The binder covered a largely helical surface of a DUF3990 domain-containing protein from Bacteroidales. This surface ran from a helix bearing an exposed tryptophan, across a neighbouring helix, to a lysine-rich loop.

Target sequence: MILYHGTNVDFSEVDLKKSKQNKDFGQGFYLSREYAQAMDMAKTKVEQMETGVPVVLSYEVDDELMNELKVLRFDDYSEDWAKFILLNRNNDTCFPAHDYDVVIGPIADDRVGVQLWKYETRTIDLPTLVHNLRHMKGITFQYYFGTERAIKLLKRI

Starting minibinder, 67 residues: DEFDSRRRAYVESLAEQFEEPIREASERFRDDDGEDDEENEERIREAVEDFMEYMYDWWDNRVGDEQ

Structure prediction before any mutation:
Amino acid sequence: MILYHGTNVDFSEVDLKKSKQNKDFGQGFYLSREYAQAMDMAKTKVEQMETGVPVVLSYEVDDELMNELKVLRFDDYSEDWAKFILLNRNNDTCFPAHDYDVVIGPIADDRVGVQLWKYETRTIDLPTLVHNLRHMKGITFQYYFGTERAIKLLKRI
Amino acid sequence: DEFDSRRRAYVESLAEQFEEPIREASERFRDDDGEDDEENEERIREAVEDFMEYMYDWWDNRVGDEQ
Repeated sequence: MILYHGTNVDFSEVDLKKSKQNKDFGQGFYLSREYAQAMDMAKTKVEQMETGVPVVLSYEVDDELMNELKVLRFDDYSEDWAKFILLNRNNDTCFPAHDYDVVIGPIADDRVGVQLWKYETRTIDLPTLVHNLRHMKGITFQYYFGTERAIKLLKRI
Repeated sequence: DEFDSRRRAYVESLAEQFEEPIREASERFRDDDGEDDEENEERIREAVEDFMEYMYDWWDNRVGDEQ
């Protein structure tokens, strides 16, 4: 399959230590199946960093080799997905909250963030959170590559 | 700078959407001892500020990586 990464700098090597600790699936390299989604991320990154230009990097990965790693897959918003997102985003340690090589699942964008805030402030419960998320439009997916052996499967094209 | 201004304007727009629900909840759970209007308004202001900080953090974490 082909995966895309939107950024503000063309780089030759992936460096997992350049990722923040408190991301949706943890510190790692995040990619998209959708070129347009990666381009939107690149534009936002240029706006945030105030340097560089929008760049979309393309990678090829062998599905069979990827599936031989430790892979976690969420096909939709779910209670397990919500707990996993919050586990990683609330991880105050310098250690990973999990040991998966690859995680595939919904992106927690700002609209999702509002619902998660309602859940964390006890305005809604977990079943209500999932119900609300599943009635939103525009679910988008991300591929997380969190380990060196996972990164070695990404071939720049 | 223009980037911070756009981020602030976006988050403030979200906070305005949630001010009324926060206010309604605050009034519903007001103490029976007659918490005065100033105390209730301060609680609402603090809750809106906490929401804004939460969403600032959410936005930064989406695209804030060096790569």

All structures and binding effects described here were computed, and experiments might show something different. Replaced residues belong to the binder, and the partners they touched belong to the target.

## Variant 1

Trp58→Gln + Arg62→Tyr altered the binder's third helix. Trp58 had lain against target Arg89, Ala108 to Asp110, Gly113 and Leu116, and Arg62 against Met41. Predicted binding improved, and this became the working design. Gln58 kept Arg89 and a hydrogen bond to the Asp109 backbone, while Tyr62 touched Met41 and Ile107. A ring may suit that nonpolar pair, although neither replacement was tested alone.

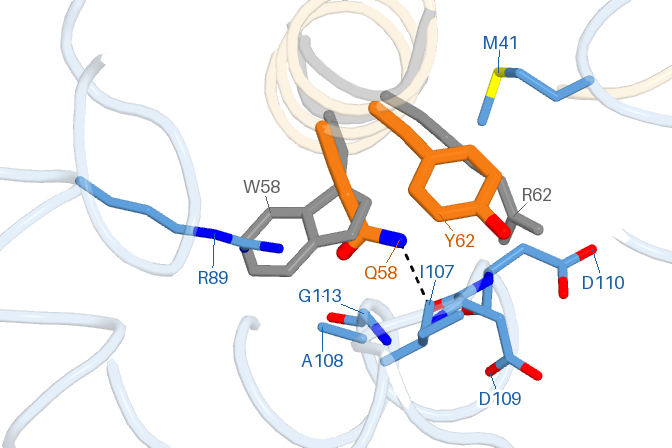
Trp58→Gln + Arg62→Tyr near target Met41, Arg89, Ile107 and Asp109, with old side chains gray, new ones orange and target residues blue. Throughout, dashed lines are the polar contacts of just the one model drawn; the text follows the consensus of the predictions, so the two can differ.

## Variant 2

In Ile22→Phe + Asp50→Ile + Gln67→Ile, the first two positions had contacted target Trp117, and Gln67 had hydrogen-bonded to the Glu13 and Asp15 backbone. The variant scored far below the working design and could not be placed reliably. Isoleucine side chains cannot form hydrogen bonds, a possible cause.

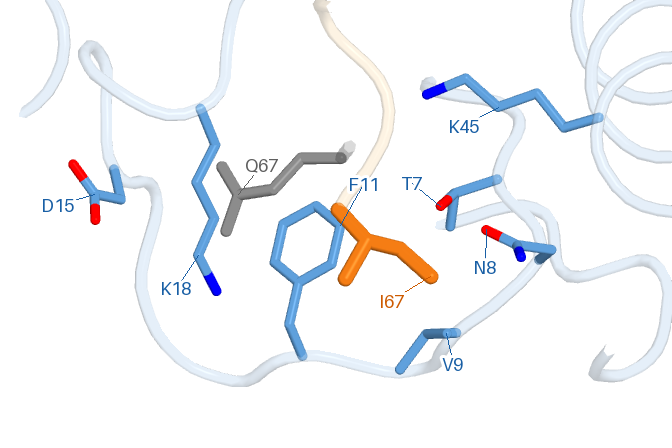
Gln67→Ile, overlaid on the earlier pose, near target Phe11, Asp15 and Lys18.

## Variant 3

Met55→Arg + Gln58→Leu + Tyr62→His changed residues resting on target Gly113 and Val114, on Arg89, and on Met41 and Ile107, respectively. Predicted binding was greatly reduced, leaving no dependable pose. Arginine's charge may have been poorly suited to the nonpolar patch around target Val114.

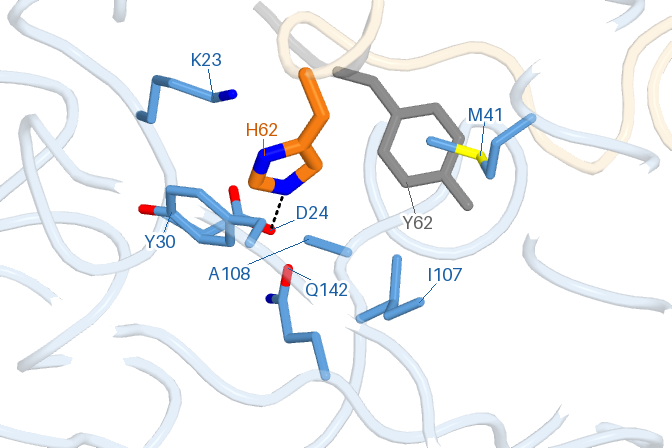
Tyr62→His near target Met41 and Ile107.

## Variant 4

Ala25→Gly + Asp65→Asn + Gln67→Phe involved the second helix and the tail. Ala25 had touched target Trp117 and Thr123, Asp65 had formed a salt bridge with Lys23, and Gln67 had bonded to loop backbone. The variant scored far below the working design, with uncertain placement. Lost polar contacts or a helix loosened by glycine could be responsible.

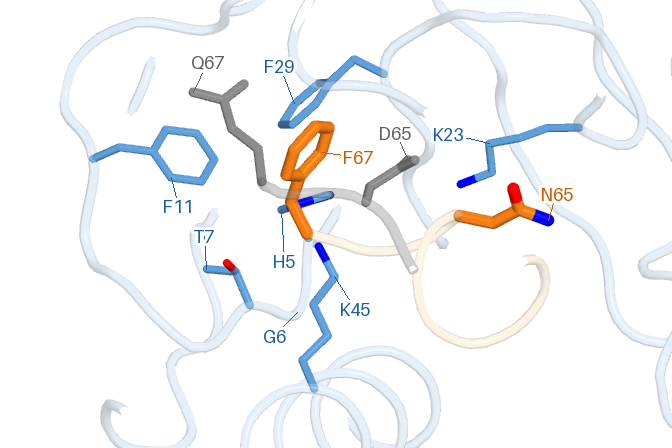
Asp65→Asn + Gln67→Phe, overlaid on the earlier pose, near target Phe11, Lys23 and Lys45.

## Variant 5

Glu20→Gly + Val63→Phe replaced one residue without a steady partner and one lying against target Met41 and Thr44. Predicted binding was reduced, and the pose was unresolved. Phenylalanine may have been too bulky, or glycine may have weakened the second helix.

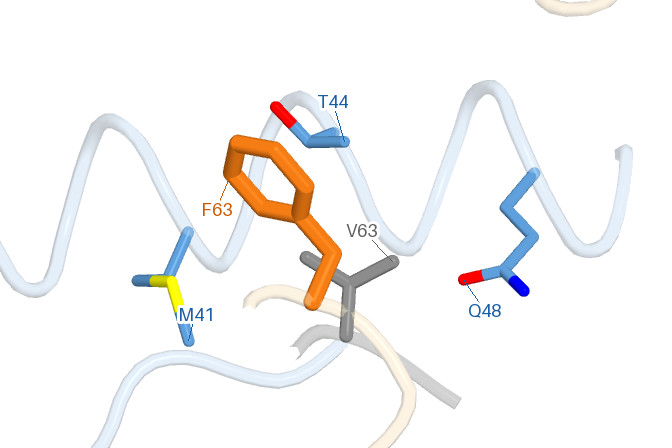
Val63→Phe near target Met41, Thr44 and Gln48.

## Variant 6

Arg6→Leu + Phe18→Leu + Tyr54→Met came next. Arg6 had grazed target Glu47, Phe18 had touched Val114, and Tyr54 had covered Leu116 and Trp117 while bonding to Glu120. Predicted binding was sharply reduced. No reliable pose emerged, but removing two aromatic rings plausibly weakened the packing.

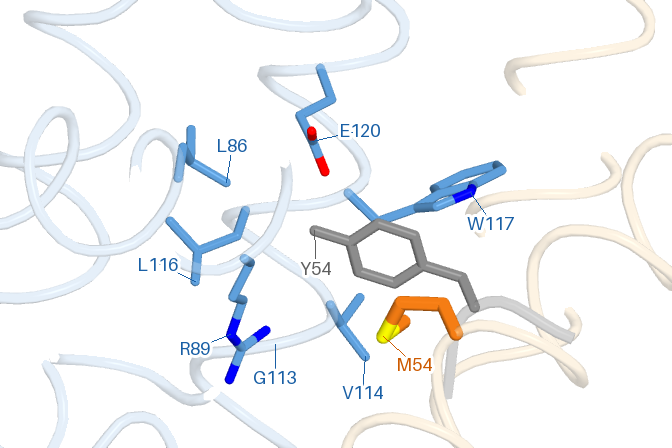
Tyr54→Met near target Leu116, Trp117 and Glu120.

## Variant 7

Arg28→Met + Val63→Thr + Asp65→Tyr affected a glancing contact with target Thr123, packing against Met41 and Thr44, and the Lys23 salt bridge. The variant scored far below the working design and had no settled placement. As in variant 4, losing the charge of binder Asp65 was a plausible contributor.

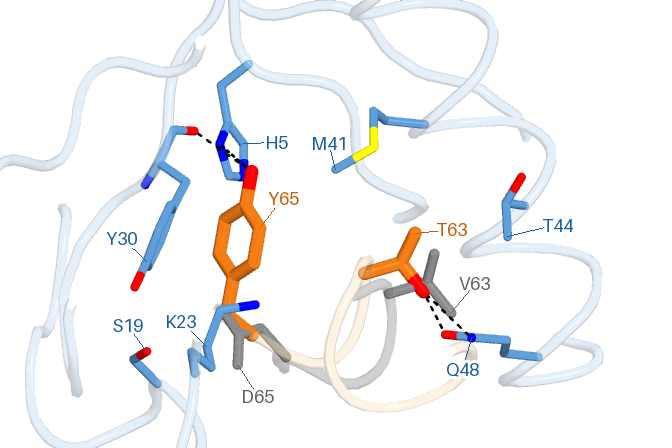
Val63→Thr + Asp65→Tyr near target Lys23, Met41 and Thr44.

## Variant 8

Ile22→Val + Trp59→Phe shortened side chains that had met target Trp117 and Gln48, respectively. Predicted binding was reduced, and new contacts could not be assigned. The smaller residues may have left gaps at the interface or within the binder.

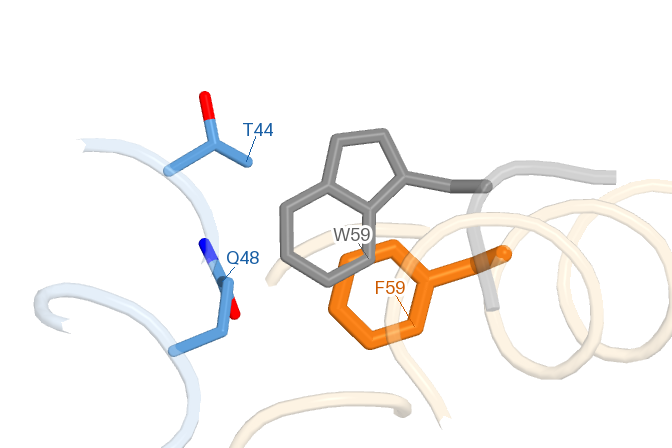
Trp59→Phe near target Thr44 and Gln48.

## Variant 9

Ala25→Val + Met55→Phe enlarged two nonpolar residues. Ala25 had touched target Trp117 and Thr123, and Met55 had touched Asp110, Gly113 and Val114. Predicted binding improved greatly, and both replacements were carried forward. Val25 additionally reached target Lys118 and Thr121, Phe55 covered Gly113 and Val114, and binder Glu24 gained a salt bridge with target Lys118. Together the replacements probably fitted this target helix more closely.

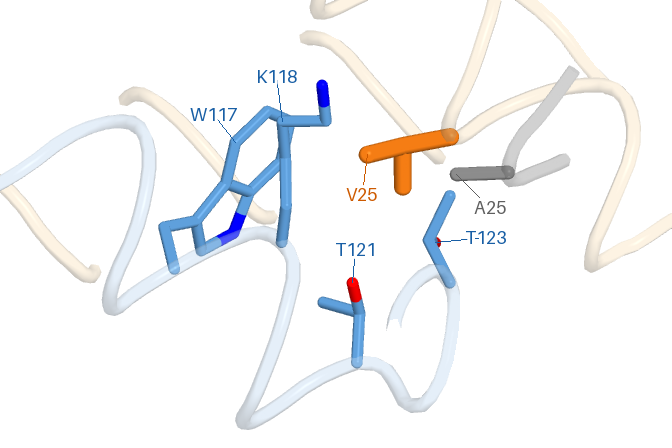
Ala25→Val near target Trp117, Lys118, Thr121 and Thr123.

## Variant 10

In Arg28→His + Glu66→Arg, the old residues had hydrogen-bonded to the backbones of target Arg122 and Lys18, respectively. The variant scored far below the working design, without a trustworthy pose. Arg66 may have been repelled by the target's lysine-rich loop.

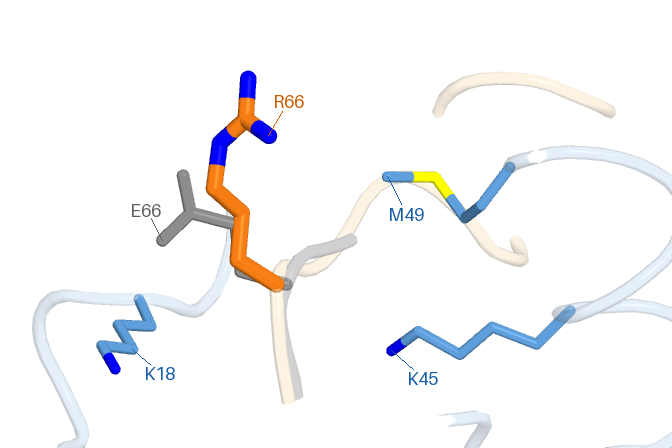
Glu66→Arg near target Lys18 and Lys45.

## Variant 11

Arg28→Gln + Phe55→Val changed the partner of target Arg122 and the ring over Gly113 and Val114. Predicted binding was greatly reduced, and the arrangement was uncertain. Valine was perhaps too short to fill the space above the target glycine.

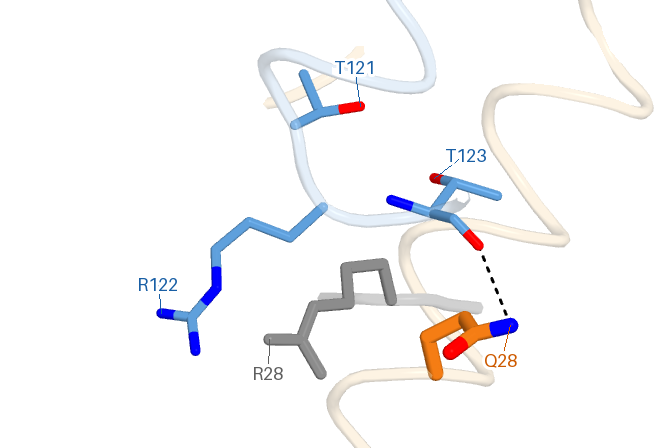
Arg28→Gln near target Thr121, Arg122 and Thr123.

## Variant 12

Trp59→Tyr + Asp65→Tyr replaced residues that had leaned on target Gln48 and paired with Lys23. The variant scored far below the working design and could not be positioned with confidence. This third loss of binder Asp65 again suggested a role for its charge, though it was never replaced alone.

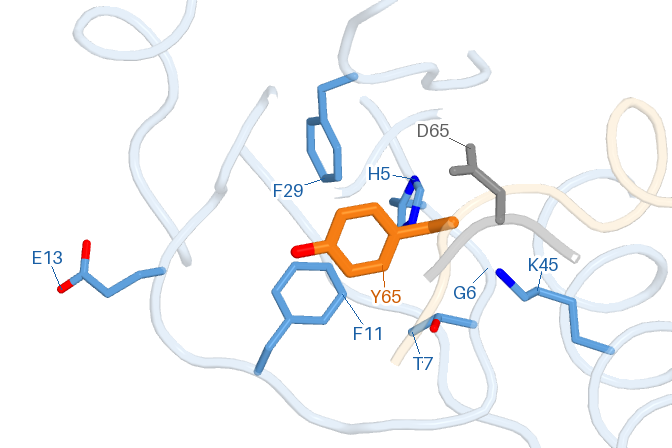
Asp65→Tyr, overlaid on the earlier pose, near target His5, Phe11 and Lys45.

## Variant 13

Gln58→Phe + Gln67→His exchanged amides that had hydrogen-bonded to target Arg89 and to the Glu13 and Asp15 backbone. Predicted binding was strongly reduced, with no clear pose. The rings probably could not reproduce those bonds.

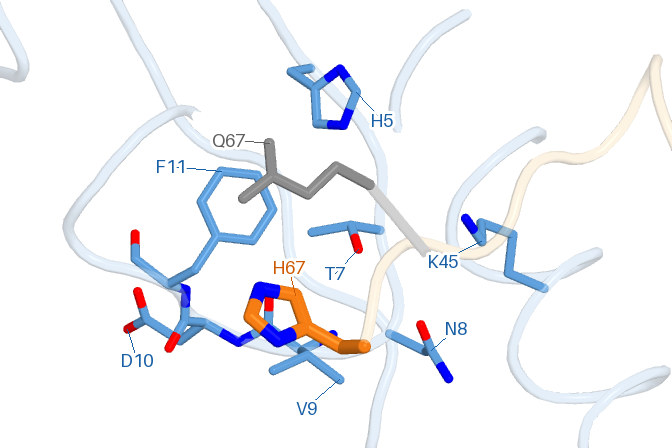
Gln67→His, overlaid on the earlier pose, near target His5, Thr7 and Phe11.

## Variant 14

Arg28→His + Asp50→Ser + Gln58→Trp altered the hydrogen-bond partners of target Arg122, Trp117 and Arg89, respectively. The variant scored above the working design and took its place. His28 kept the Arg122 backbone bond and added Thr123, while Ser50 both bonded to and lay against Trp117. The restored Trp58 bonded to the Ala108 backbone and touched Asp109 and Asp110. Closer packing may explain the joint gain, and the tolerance of His28 pointed toward Arg66 as the liability in variant 10.

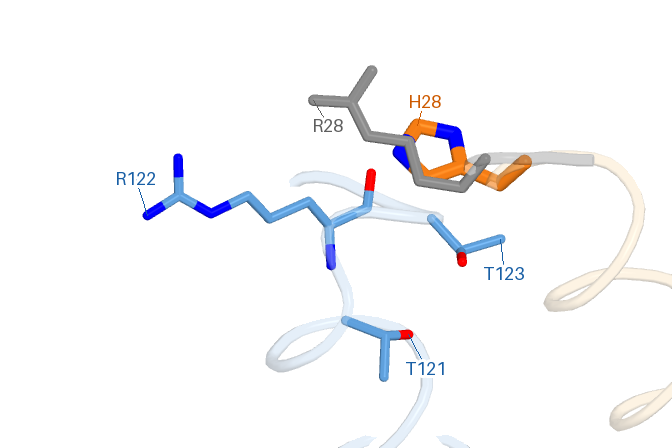
Arg28→His near target Thr121, Arg122 and Thr123.

## Variant 15

Glu2→Leu + Gln67→Glu removed a like charge near target Glu50 and changed the amide bonded to the Glu13 and Asp15 backbone. Predicted binding was reduced. Leu2 had no steady partner, and Glu67 traded those bonds for a hydrogen bond to target His5 and a salt bridge with Lys45. Glutamate cannot donate hydrogen bonds to backbone carbonyls, which may have outweighed the new pairing.

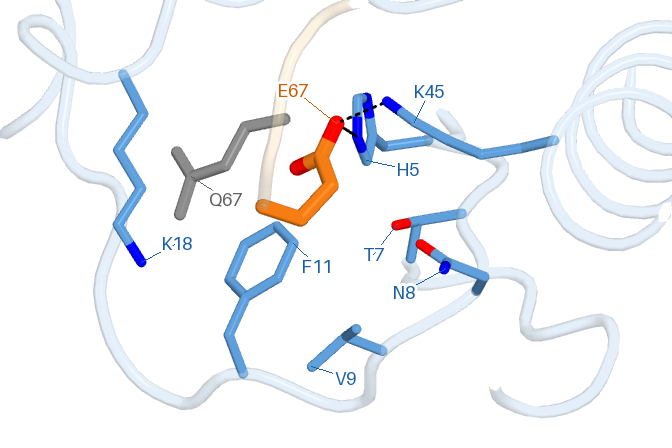
Gln67→Glu near target His5, Phe11, Lys18 and Lys45.

## Variant 16

Phe18→Tyr + His28→Phe + Trp59→Phe swapped three rings. Phe18 had covered target Asp110, Arg111 and Val114, while His28 and Trp59 had hydrogen-bonded to Arg122 and Gln48. Predicted binding was essentially unchanged, so the working design stayed. Tyr18 gained a bond to Asp110, whereas both new phenylalanines lost bonds but stayed in contact. These effects may have cancelled.

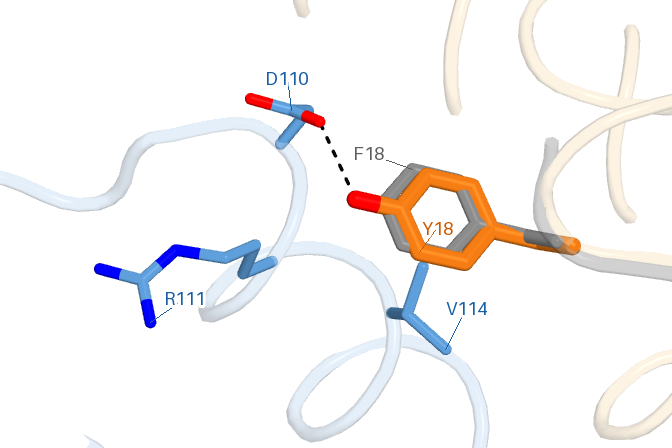
Phe18→Tyr near target Asp110, Arg111 and Val114.

## Variant 17

In Asp36→Ser + Tyr54→Phe, Asp36 had lacked a steady partner, and Tyr54 had hydrogen-bonded to target Arg89 and Glu120. The variant scored about level with the working design and was not kept. Ser36 found no partner either, while Phe54 lay against target Gly113, Leu116 and Trp117. The ring therefore seemed to matter more than its hydroxyl.

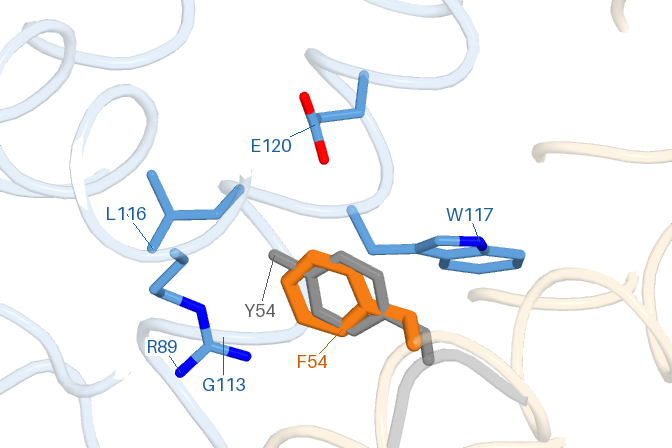
Tyr54→Phe near target Arg89, Leu116, Trp117 and Glu120.

## Variant 18

Glu2→Arg + Trp58→Gln + Glu66→Arg changed residues beside target Glu50, Ala108 to Asp110, and Lys18, respectively. Predicted binding was reduced. Arg2 formed a salt bridge with Glu50 and Gln58 bonded to Arg89, but Arg66 left Lys18 and only brushed Lys45. Since Gln58 had served in earlier working designs, charge reversal in the tail was again a plausible cause.

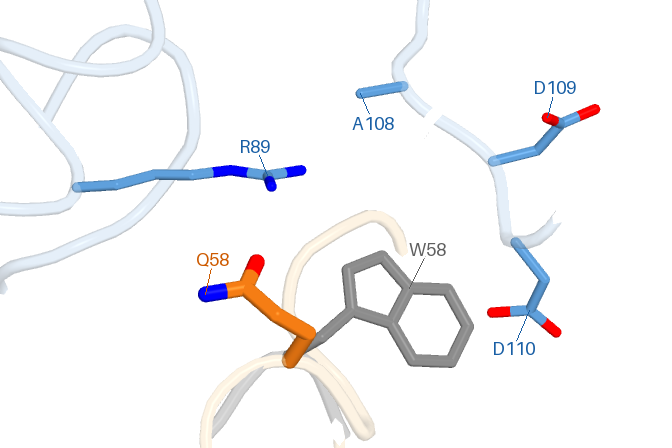
Trp58→Gln near target Arg89, Ala108, Asp109 and Asp110.

## Variant 19

Pro21→Ala + Tyr54→Phe + Glu66→Arg affected contacts with target Val114, with Leu116 and Trp117, and with Lys18. The variant scored far below the working design and gave no reliable pose. Because Phe54 had been tolerated, Arg66 or the loss of Pro21 seemed the likelier reason.

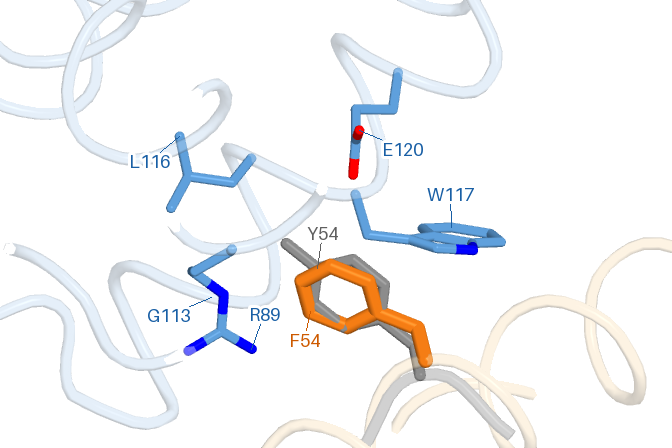
Tyr54→Phe near target Gly113, Leu116 and Trp117.

## The resulting design

Variant 14 was the best overall, with a confidently modelled interface and predicted binding greatly improved over the start. It differed from the starting design by Ala25→Val + Arg28→His + Asp50→Ser + Met55→Phe + Arg62→Tyr.

Final sequence: DEFDSRRRAYVESLAEQFEEPIREVSEHFRDDDGEDDEENEERIREAVESFMEYFYDWWDNYVGDEQ

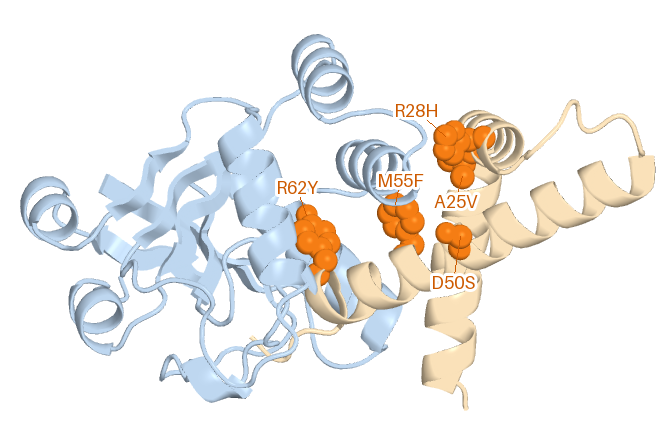
The final complex, with the target pale blue, the binder pale orange and side chains that differ from the start as orange spheres.

The predictions favored close nonpolar coverage of the target helix bearing Gly113, Val114 and Trp117, supplied by binder Pro21, Ile22, Val25 and aromatic rings at 18, 51, 54 and 55. Val25 and Phe55 together gave the largest step. Around this core, binder His28, Ser50, Trp58 and Trp59 combined packing with hydrogen bonds, and Tyr62 covered target Met41 and Ile107. In the binder's tail, the predictions favored acidic residues at 65 and 66 beside the target's lysines, and glutamine at 67 for bonding to loop backbone.

The changes to avoid, each inferred from combined replacements, were arginine at binder position 66, loss of Asp65 or Gln67, a nonaromatic residue at 54, a small or charged one at 55, a bulky or polar one at 63, and glycine in the second helix.